Student: A methionine stands out in this site, in a loop beside a helix that mixes acidic and greasy side chains. The target is a Rap1a immunity protein domain-containing protein from Ruegeria, and the binder is a nanobody.

Target: MRWGSAAAGLLMLVLATPGMVQPAHSGTGLTTGEYKATCALTDDGVPDFCVGYVQAVIDFASITGRACIPDGMPADDVSIVVEAATFDKIGTPGFPSSQPAVTMVLAAINSLFPCDR

Starting binder: QVQLVESGGGSVQAGGSLRLSCAASGTIRDIYAMGWFRQAPGKEREGVAALFTFDGSTYYADSVKGRFTVSLDNAKNTVYLQMNSLKPEDTALYYCAAAERLSRRPLSPGKYDYWGQGTQVTVSA

Structure prediction before any mutation:
């Protein structure tokens, strides 16, 4: 007489909490919180990654006509003032740190270098 | 060619206030940064405060944050340093400086092209 009881396994079902929205994450890159933590100006200057990040946004804004950079302003001076203005914008209390950093950099560029019609 | 003239130095007791002025003249269109520096006897010249003329961004040495304020009056071509809650260690010769280029080291004296003669600040205990 062969008696086989299947042992009752307790299945722990982990349900996702209803109404909770995960922050968007993707391969889209740097958040404002990560930018603030990484790219602050120190005695050693600004990391090369951060300089390149800001320069790429400046180039995009200029090429697409979103910003009008004065002729003859040196490229490094444009970058330095955009970096300063970006940190001024993200220095306000309570800003969402998960917001893409590119939006803050673009906001700074638009404040500094608006295009007239 | 830029000329810088400081004024407003003097003697004050600890806890007092002073306002330094730096009047700029000449080719000031070419100036993108203004700075205040100080040198106590036997010490190296150090950055105190700086301002970018394009957007008004300001920078302060940690030793003066919350006590000193740099500002620019474009109409008078004059940079101010408001010094509050002065301490004896603030005693120094204070210099105004101007730069034709921006720098990521705005408190570095090596980045400045033009210098004033200095004004003495003395803070007694």
């Amino acid at each position: 007489m062969r008696w086989g009881s299947a042992a009752a396994g307790l299945l722990m079902l982990v349900l996702a909490t209803p109404g909770m929205v995960q922050p968007a994450h993707s391969g889209t890159g740097l958040t404002t919180g990560e930018y603030k933590a990484t790219c602050a100006l120190t005695d050693d200057g600004v990391p090369d990654f951060c300089v390149g990040y800001v320069q790429a946004v400046i180039d995009f804004a200029s090429i697409t006509g979103r910003a009008c950079i004065p002729d003859g302003m040196p490229a490094d001076d444009v970058s330095i003032v955009v970096e300063a203005a970006t940190f001024d914008k993200i220095g306000t209390p309570g800003f969402p740190s998960s917001q893409p950093a590119v939006t803050m950099v673009l906001a700074a560029i638009n404040s500094l270098f608006p295009c007239d019609r | 060619q830029v000329q810088l003239v400081e004024s407003g130095g003097g003697s004050v007791q600890a806890g007092g206030s002073l306002r330094l002025s730096c009047a700029a003249s000449g080719t000031i269109r070419d100036i993108y940064a203004m700075g205040w520096f100080r040198q106590a006897p036997g010490k190296e010249r150090e950055g105190v405060a700086a301002l970018f003329t394009f957007d008004g961004s300001t920078y302060y040495a940690d030793s003066v944050k919350g006590r000193f304020t740099v500002s620019l009056d474009n109409a008078k071509n004059t940079v101010y340093l408001q010094m509050n809650s002065l301490k004896p260690e603030d005693t120094a010769l204070y210099y105004c400086a101007a730069a034709e280029r921006l720098s990521r080291r705005p408190l570095s004296p090596g980045k400045y092209d033009y210098w004033g003669q200095g004004t003495q600040v003395t803070v007694s205990a």

Tutor: Every structure and outcome here is a model's prediction, plausible but untested by experiment. Numbering runs sequentially along each chain, without an antibody scheme. Each variant is compared with the reference, the best design so far.

Student: Does Arg104Gly, in the binder's CDR3, still hold onto the target as well as before?

Tutor: No, it is predicted to hold far less well. Arg104 lies against the target's Leu41, Val46, Val51 and Ile80 and forms a salt bridge with Glu83. Glycine offers neither a greasy stem nor a charged tip, and the model finds no reliable placement for the binder.

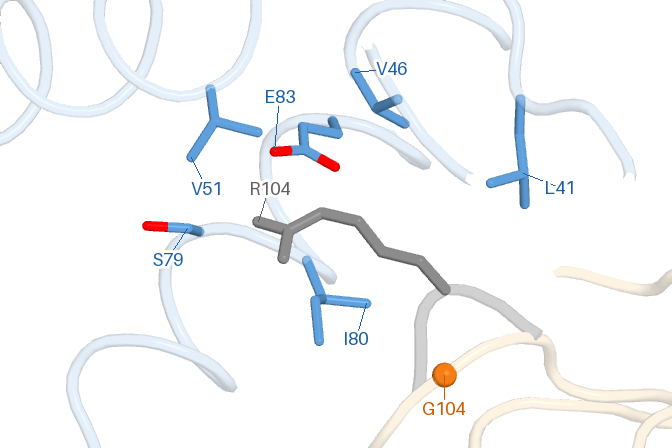
Arg104Gly laid onto the reference pose near Val46, Ile80 and Glu83, with the old side chain gray, the new residue orange and target residues blue. These views use one predicted model apiece and draw its polar contacts as dashes; the text follows the consensus of the predictions, so the two can differ.

Student: Does Asp55Trp, in CDR2, bind more tightly than the reference?

Tutor: Yes, predicted binding is tighter, and this becomes the reference. Asp55 holds a charge against the target's hydrophobic Val81 and Leu112. Tryptophan keeps both contacts and adds Met73, and its ring probably suits that greasy patch better. The binder's neighboring Phe54 meanwhile loses touch with Val81, Leu112 and Phe113.

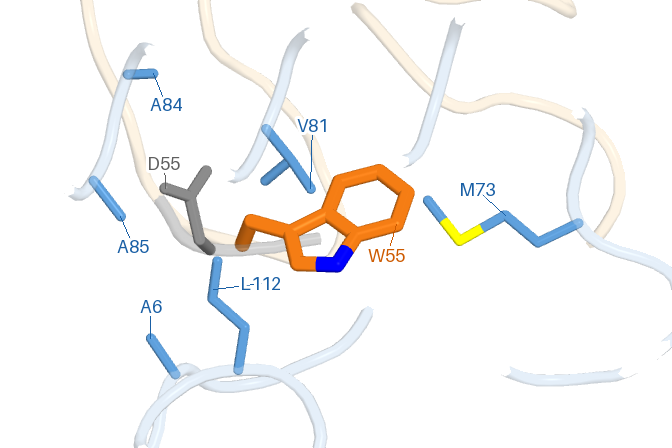
Asp55Trp beside the target's Met73, Val81 and Leu112.

Student: Is Phe54Glu, next door, bad news for binding?

Tutor: Yes, the prediction is worse. Neither the phenylalanine nor the glutamate has a lasting target contact, but the binder's Leu102 loses its backbone hydrogen bond to the target's Asp77, so the effect may be indirect.

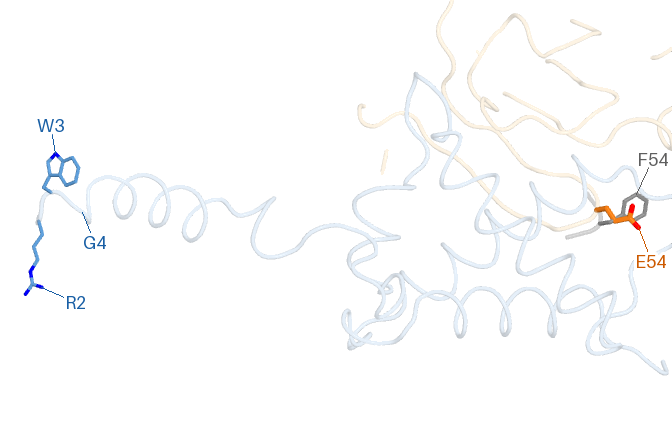
Phe54Glu with the target's Arg2, Trp3 and Gly4.

Student: Is Phe54Asp likely to make the binder stickier?

Tutor: No, it is predicted to be less sticky. The shorter acid also finds no regular partner on the target, and the contacts do not explain the decline.

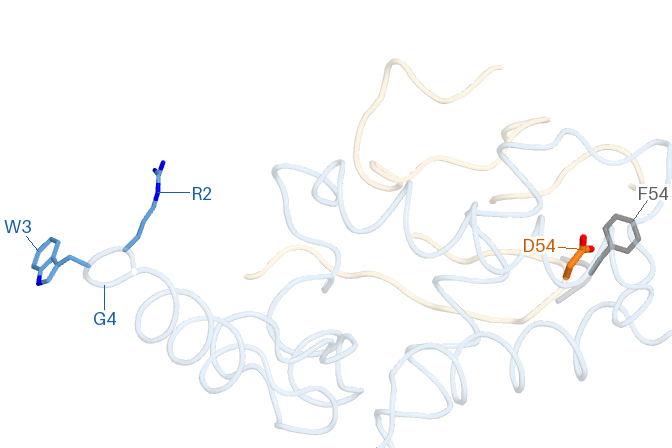
Phe54Asp with the target's Arg2, Trp3 and Gly4.

Student: With Phe54Trp, does the binder hold on as well as the reference?

Tutor: No, its modelled hold is weaker. Tryptophan makes no consistent contact either, and the hydrogen bond from the binder's Leu102 to Asp77 again disappears. Since an uncharged aromatic also falls short, charge alone cannot account for the results here.

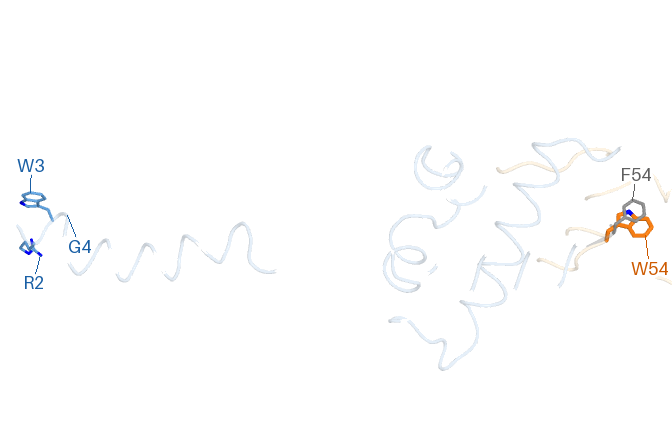
Phe54Trp with the target's Arg2, Trp3 and Gly4.

Student: Does Leu102Ile, in CDR3, bind more tightly?

Tutor: No, computed binding is weaker. Both side chains touch the target's Asp77 and Ile80, but isoleucine loses the backbone hydrogen bond to Asp77. The binder's Tyr32 and Arg101 also stop packing against that aspartate. Branching closer to the backbone may disturb how the loop sits.

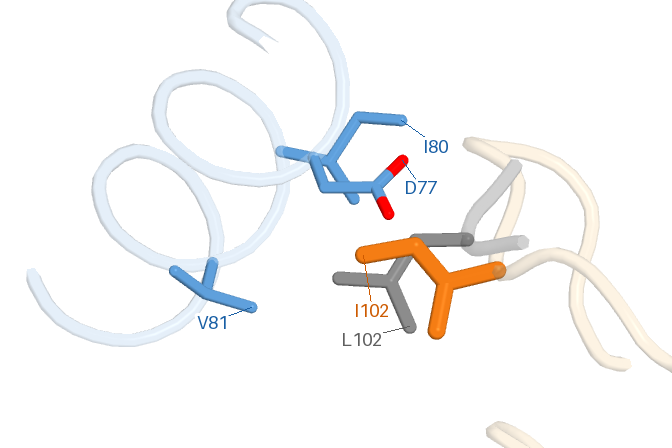
Leu102Ile beside the target's Asp77, Ile80 and Val81.

Student: Is Arg104Gln bad news?

Tutor: Yes, very bad news in the predictions. In this reference, arginine rests on the target's Val46, Val51 and Ile80, hydrogen-bonds to Ser79 and pairs with Glu83. Glutamine is polar but shorter and neutral, so it cannot supply the salt bridge, and no dependable pose emerges.

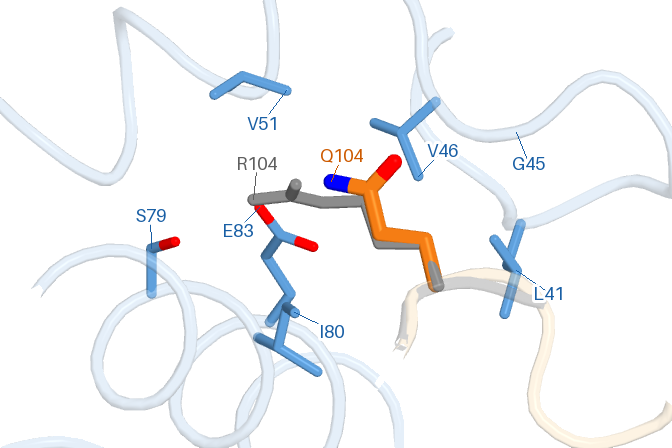
Arg104Gln laid onto the reference pose near the target's Val46, Ser79, Ile80 and Glu83.

Student: Is Tyr59Trp, in CDR2, likely to make it stickier?

Tutor: Yes, it is expected to be stickier, and it becomes the reference. Tyrosine touches the target's Leu41, whereas tryptophan settles against Ala84, whose small side chain plausibly leaves room for a broad ring. The binder's Tyr32 gains Met73 and its Phe52 gains Val81. Arg104 picks up Leu41 and gives up packing on Val51 and Glu83, though the salt bridge survives. The benefit may be spread across these adjustments.

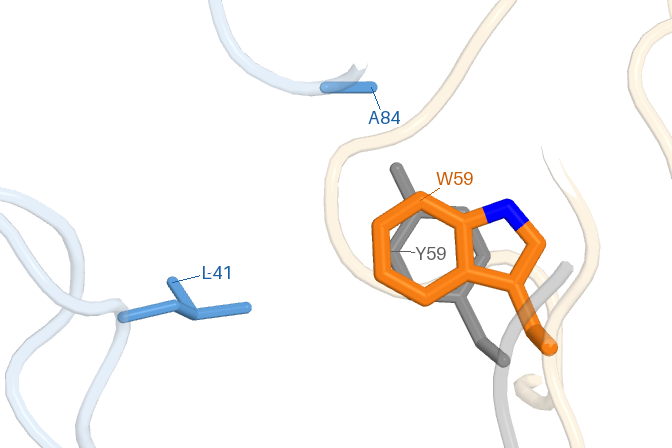
Tyr59Trp with the target's Leu41 and Ala84.

Student: Does Arg104Tyr hold on as well as that reference?

Tutor: No, the predicted hold is far weaker, and the binder has no convincing pose. Tyrosine has bulk to offer the target's Leu41, Val46 and Ile80, but no charge for Glu83. Taken with glycine and glutamine, this suggests that arginine's combination of reach and positive charge matters.

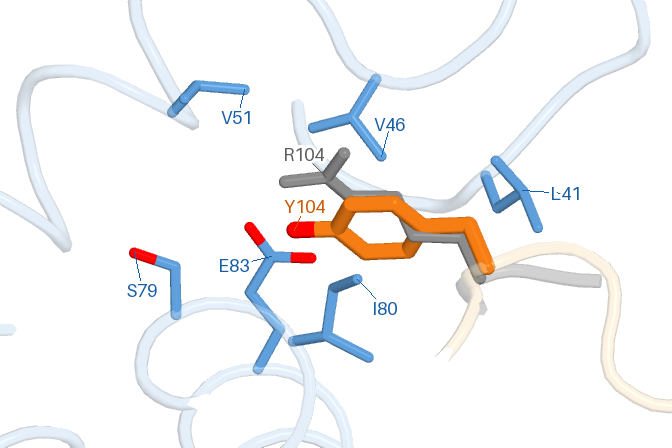
Arg104Tyr laid onto the reference pose near the target's Leu41, Val46, Ile80 and Glu83.

Student: Does Phe54Leu bind more tightly?

Tutor: No, modelled binding is weaker. Leucine, like phenylalanine, has no stable target contact, yet the binder's Tyr32 comes away from Met73 and Asp77. Phenylalanine may help shape the binding loops in a way that none of these replacements matches, though that is only an inference.

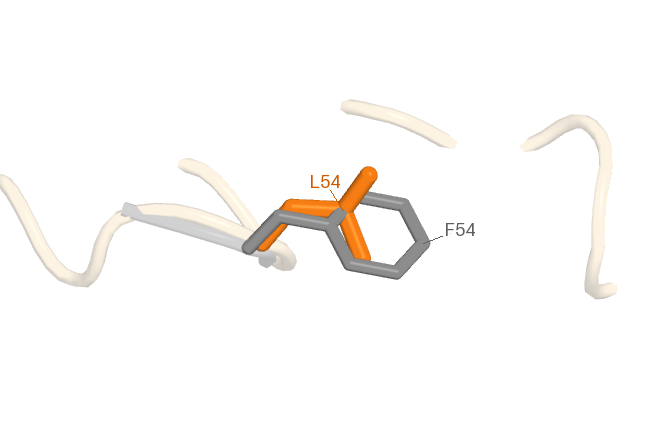
Phe54Leu, with no target residue near enough to draw.

Student: Is Tyr32Met, in CDR1, bad news?

Tutor: Yes, predicted binding suffers. Tyrosine lies against the target's Met73 and Asp77, while methionine only grazes Asp77. A flexible chain probably covers this surface less well than a flat ring. The binder's Arg105 gains a hydrogen bond to the backbone of Asp43, which does not make up the difference.

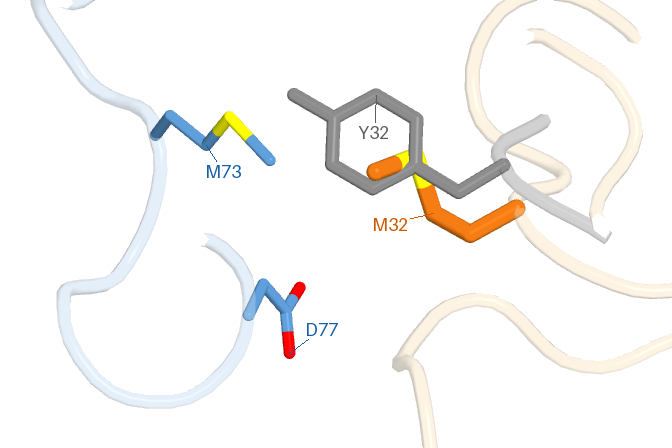
Tyr32Met beside the target's Met73 and Asp77.

Student: Is Arg105Ala, in CDR3, likely to make it stickier?

Tutor: No, the model expects it to be less sticky. Arg105 leans on the target's Leu41 and hydrogen-bonds to the backbone of Thr42. Alanine keeps neither contact, presumably because it is too short to reach that loop. The binder's Arg104 also loses Leu41, and Phe52 loses Val81.

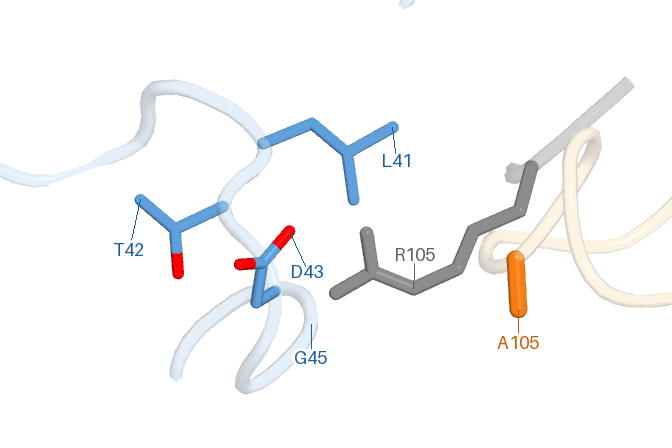
Arg105Ala near the target's Leu41, Thr42 and Asp43.

Student: Does Ser57Gly, in CDR2, hold on as well as before?

Tutor: Yes, about as well in the predictions, so the reference stays. Serine only brushes the target's Ala84 and Asp88, so glycine, which has no lasting contact, seems to sacrifice little. Nearby, the binder's Trp55 trades Met73 for Ala84 and Ala85, and Phe54 touches Phe113, with no clear net benefit.

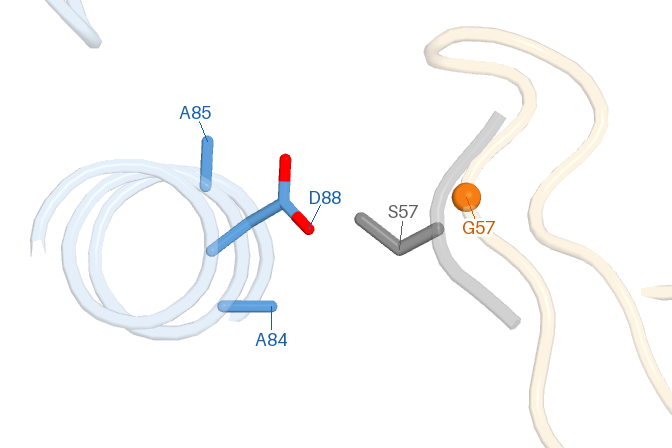
Ser57Gly near the target's Ala84, Ala85 and Asp88.

Student: Does Ser57Ile bind more tightly?

Tutor: Yes, computed binding is tighter, and this is the new reference. Where serine hardly reaches the target, isoleucine sits against Ala84 and Ala85, probably giving their methyl groups a better hydrophobic partner. The binder's Trp55 also gains contact with Phe113 and a hydrogen bond to the backbone of Leu112, which may contribute.

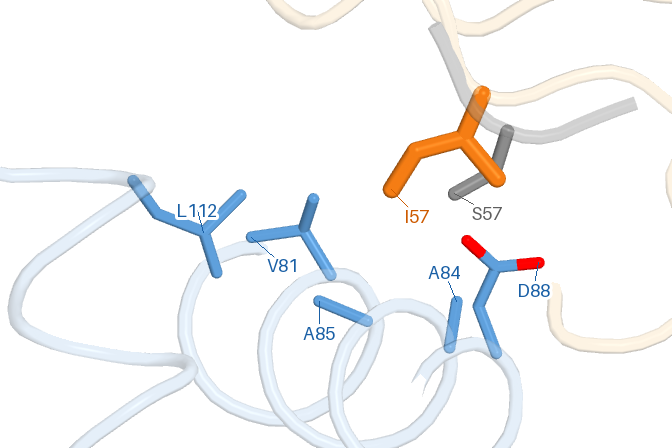
Ser57Ile near the target's Val81, Ala84, Ala85 and Leu112.

Student: Is Tyr32Asp bad news?

Tutor: Yes, the prediction is far worse. Aspartate loses the ring's contacts with the target's Met73 and Asp77, and its charge may be repelled by Asp77. The whole binder shifts: Trp55 moves toward Pro74 and Asp77, giving up Val81 and its hydrogen bond to Leu112, while Ile57 meets Val81 and Phe52 leaves Ile80.

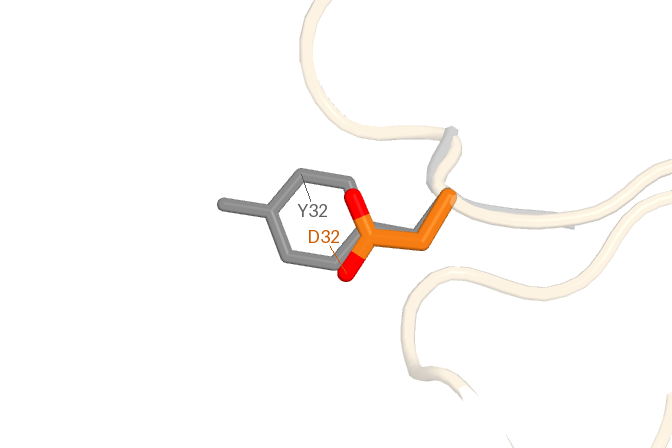
Tyr32Asp with the old binder laid onto the new pose and no target residue near enough to draw.

Student: Which design is best overall?

Tutor: The one carrying Asp55Trp, Tyr59Trp and Ser57Ile. It is predicted to bind far better than the starting design, with a confidently modelled interface.

Final binder: QVQLVESGGGSVQAGGSLRLSCAASGTIRDIYAMGWFRQAPGKEREGVAALFTFWGITWYADSVKGRFTVSLDNAKNTVYLQMNSLKPEDTALYYCAAAERLSRRPLSPGKYDYWGQGTQVTVSA

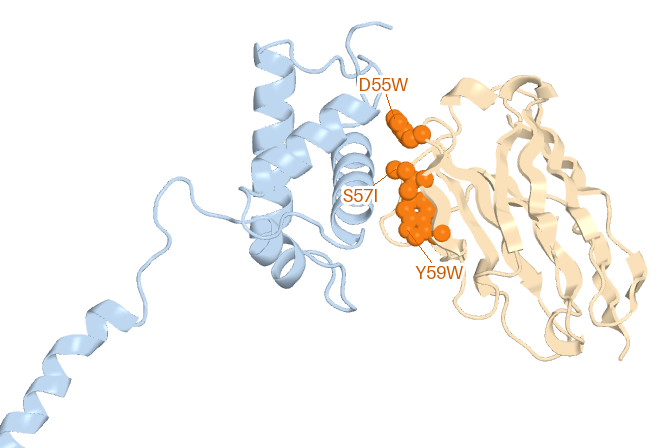
The final complex, with the target pale blue, the binder pale orange and the side chains that differ from the start as orange spheres.

Student: What does this target want from a binder?

Tutor: The predictions favor hydrophobic cover from CDR2: tryptophan at 55 over the target's Met73, Val81, Leu112 and Phe113, isoleucine at 57 on Ala84 and Ala85, and tryptophan at 59 on Ala84. In CDR1, they favor tyrosine's ring at 32 against Met73 and Asp77.

In CDR3, they favor arginine at 104, spanning the target's Leu41, Val46 and Ile80 and pairing with Glu83. Leucine at 102 preserves the backbone hydrogen bond to Asp77, and arginine at 105 reaches the loop at Leu41 and Thr42. The binder's Arg101 pairs with Asp77 and its Phe52 covers Ile80 and Val81, although no variant tests either.

Above all, the predictions argue against replacing Arg104 or putting an acid at 32. They also discourage isoleucine at 102, shortening Arg105 and changing Phe54, which appears to matter even without a persistent target contact.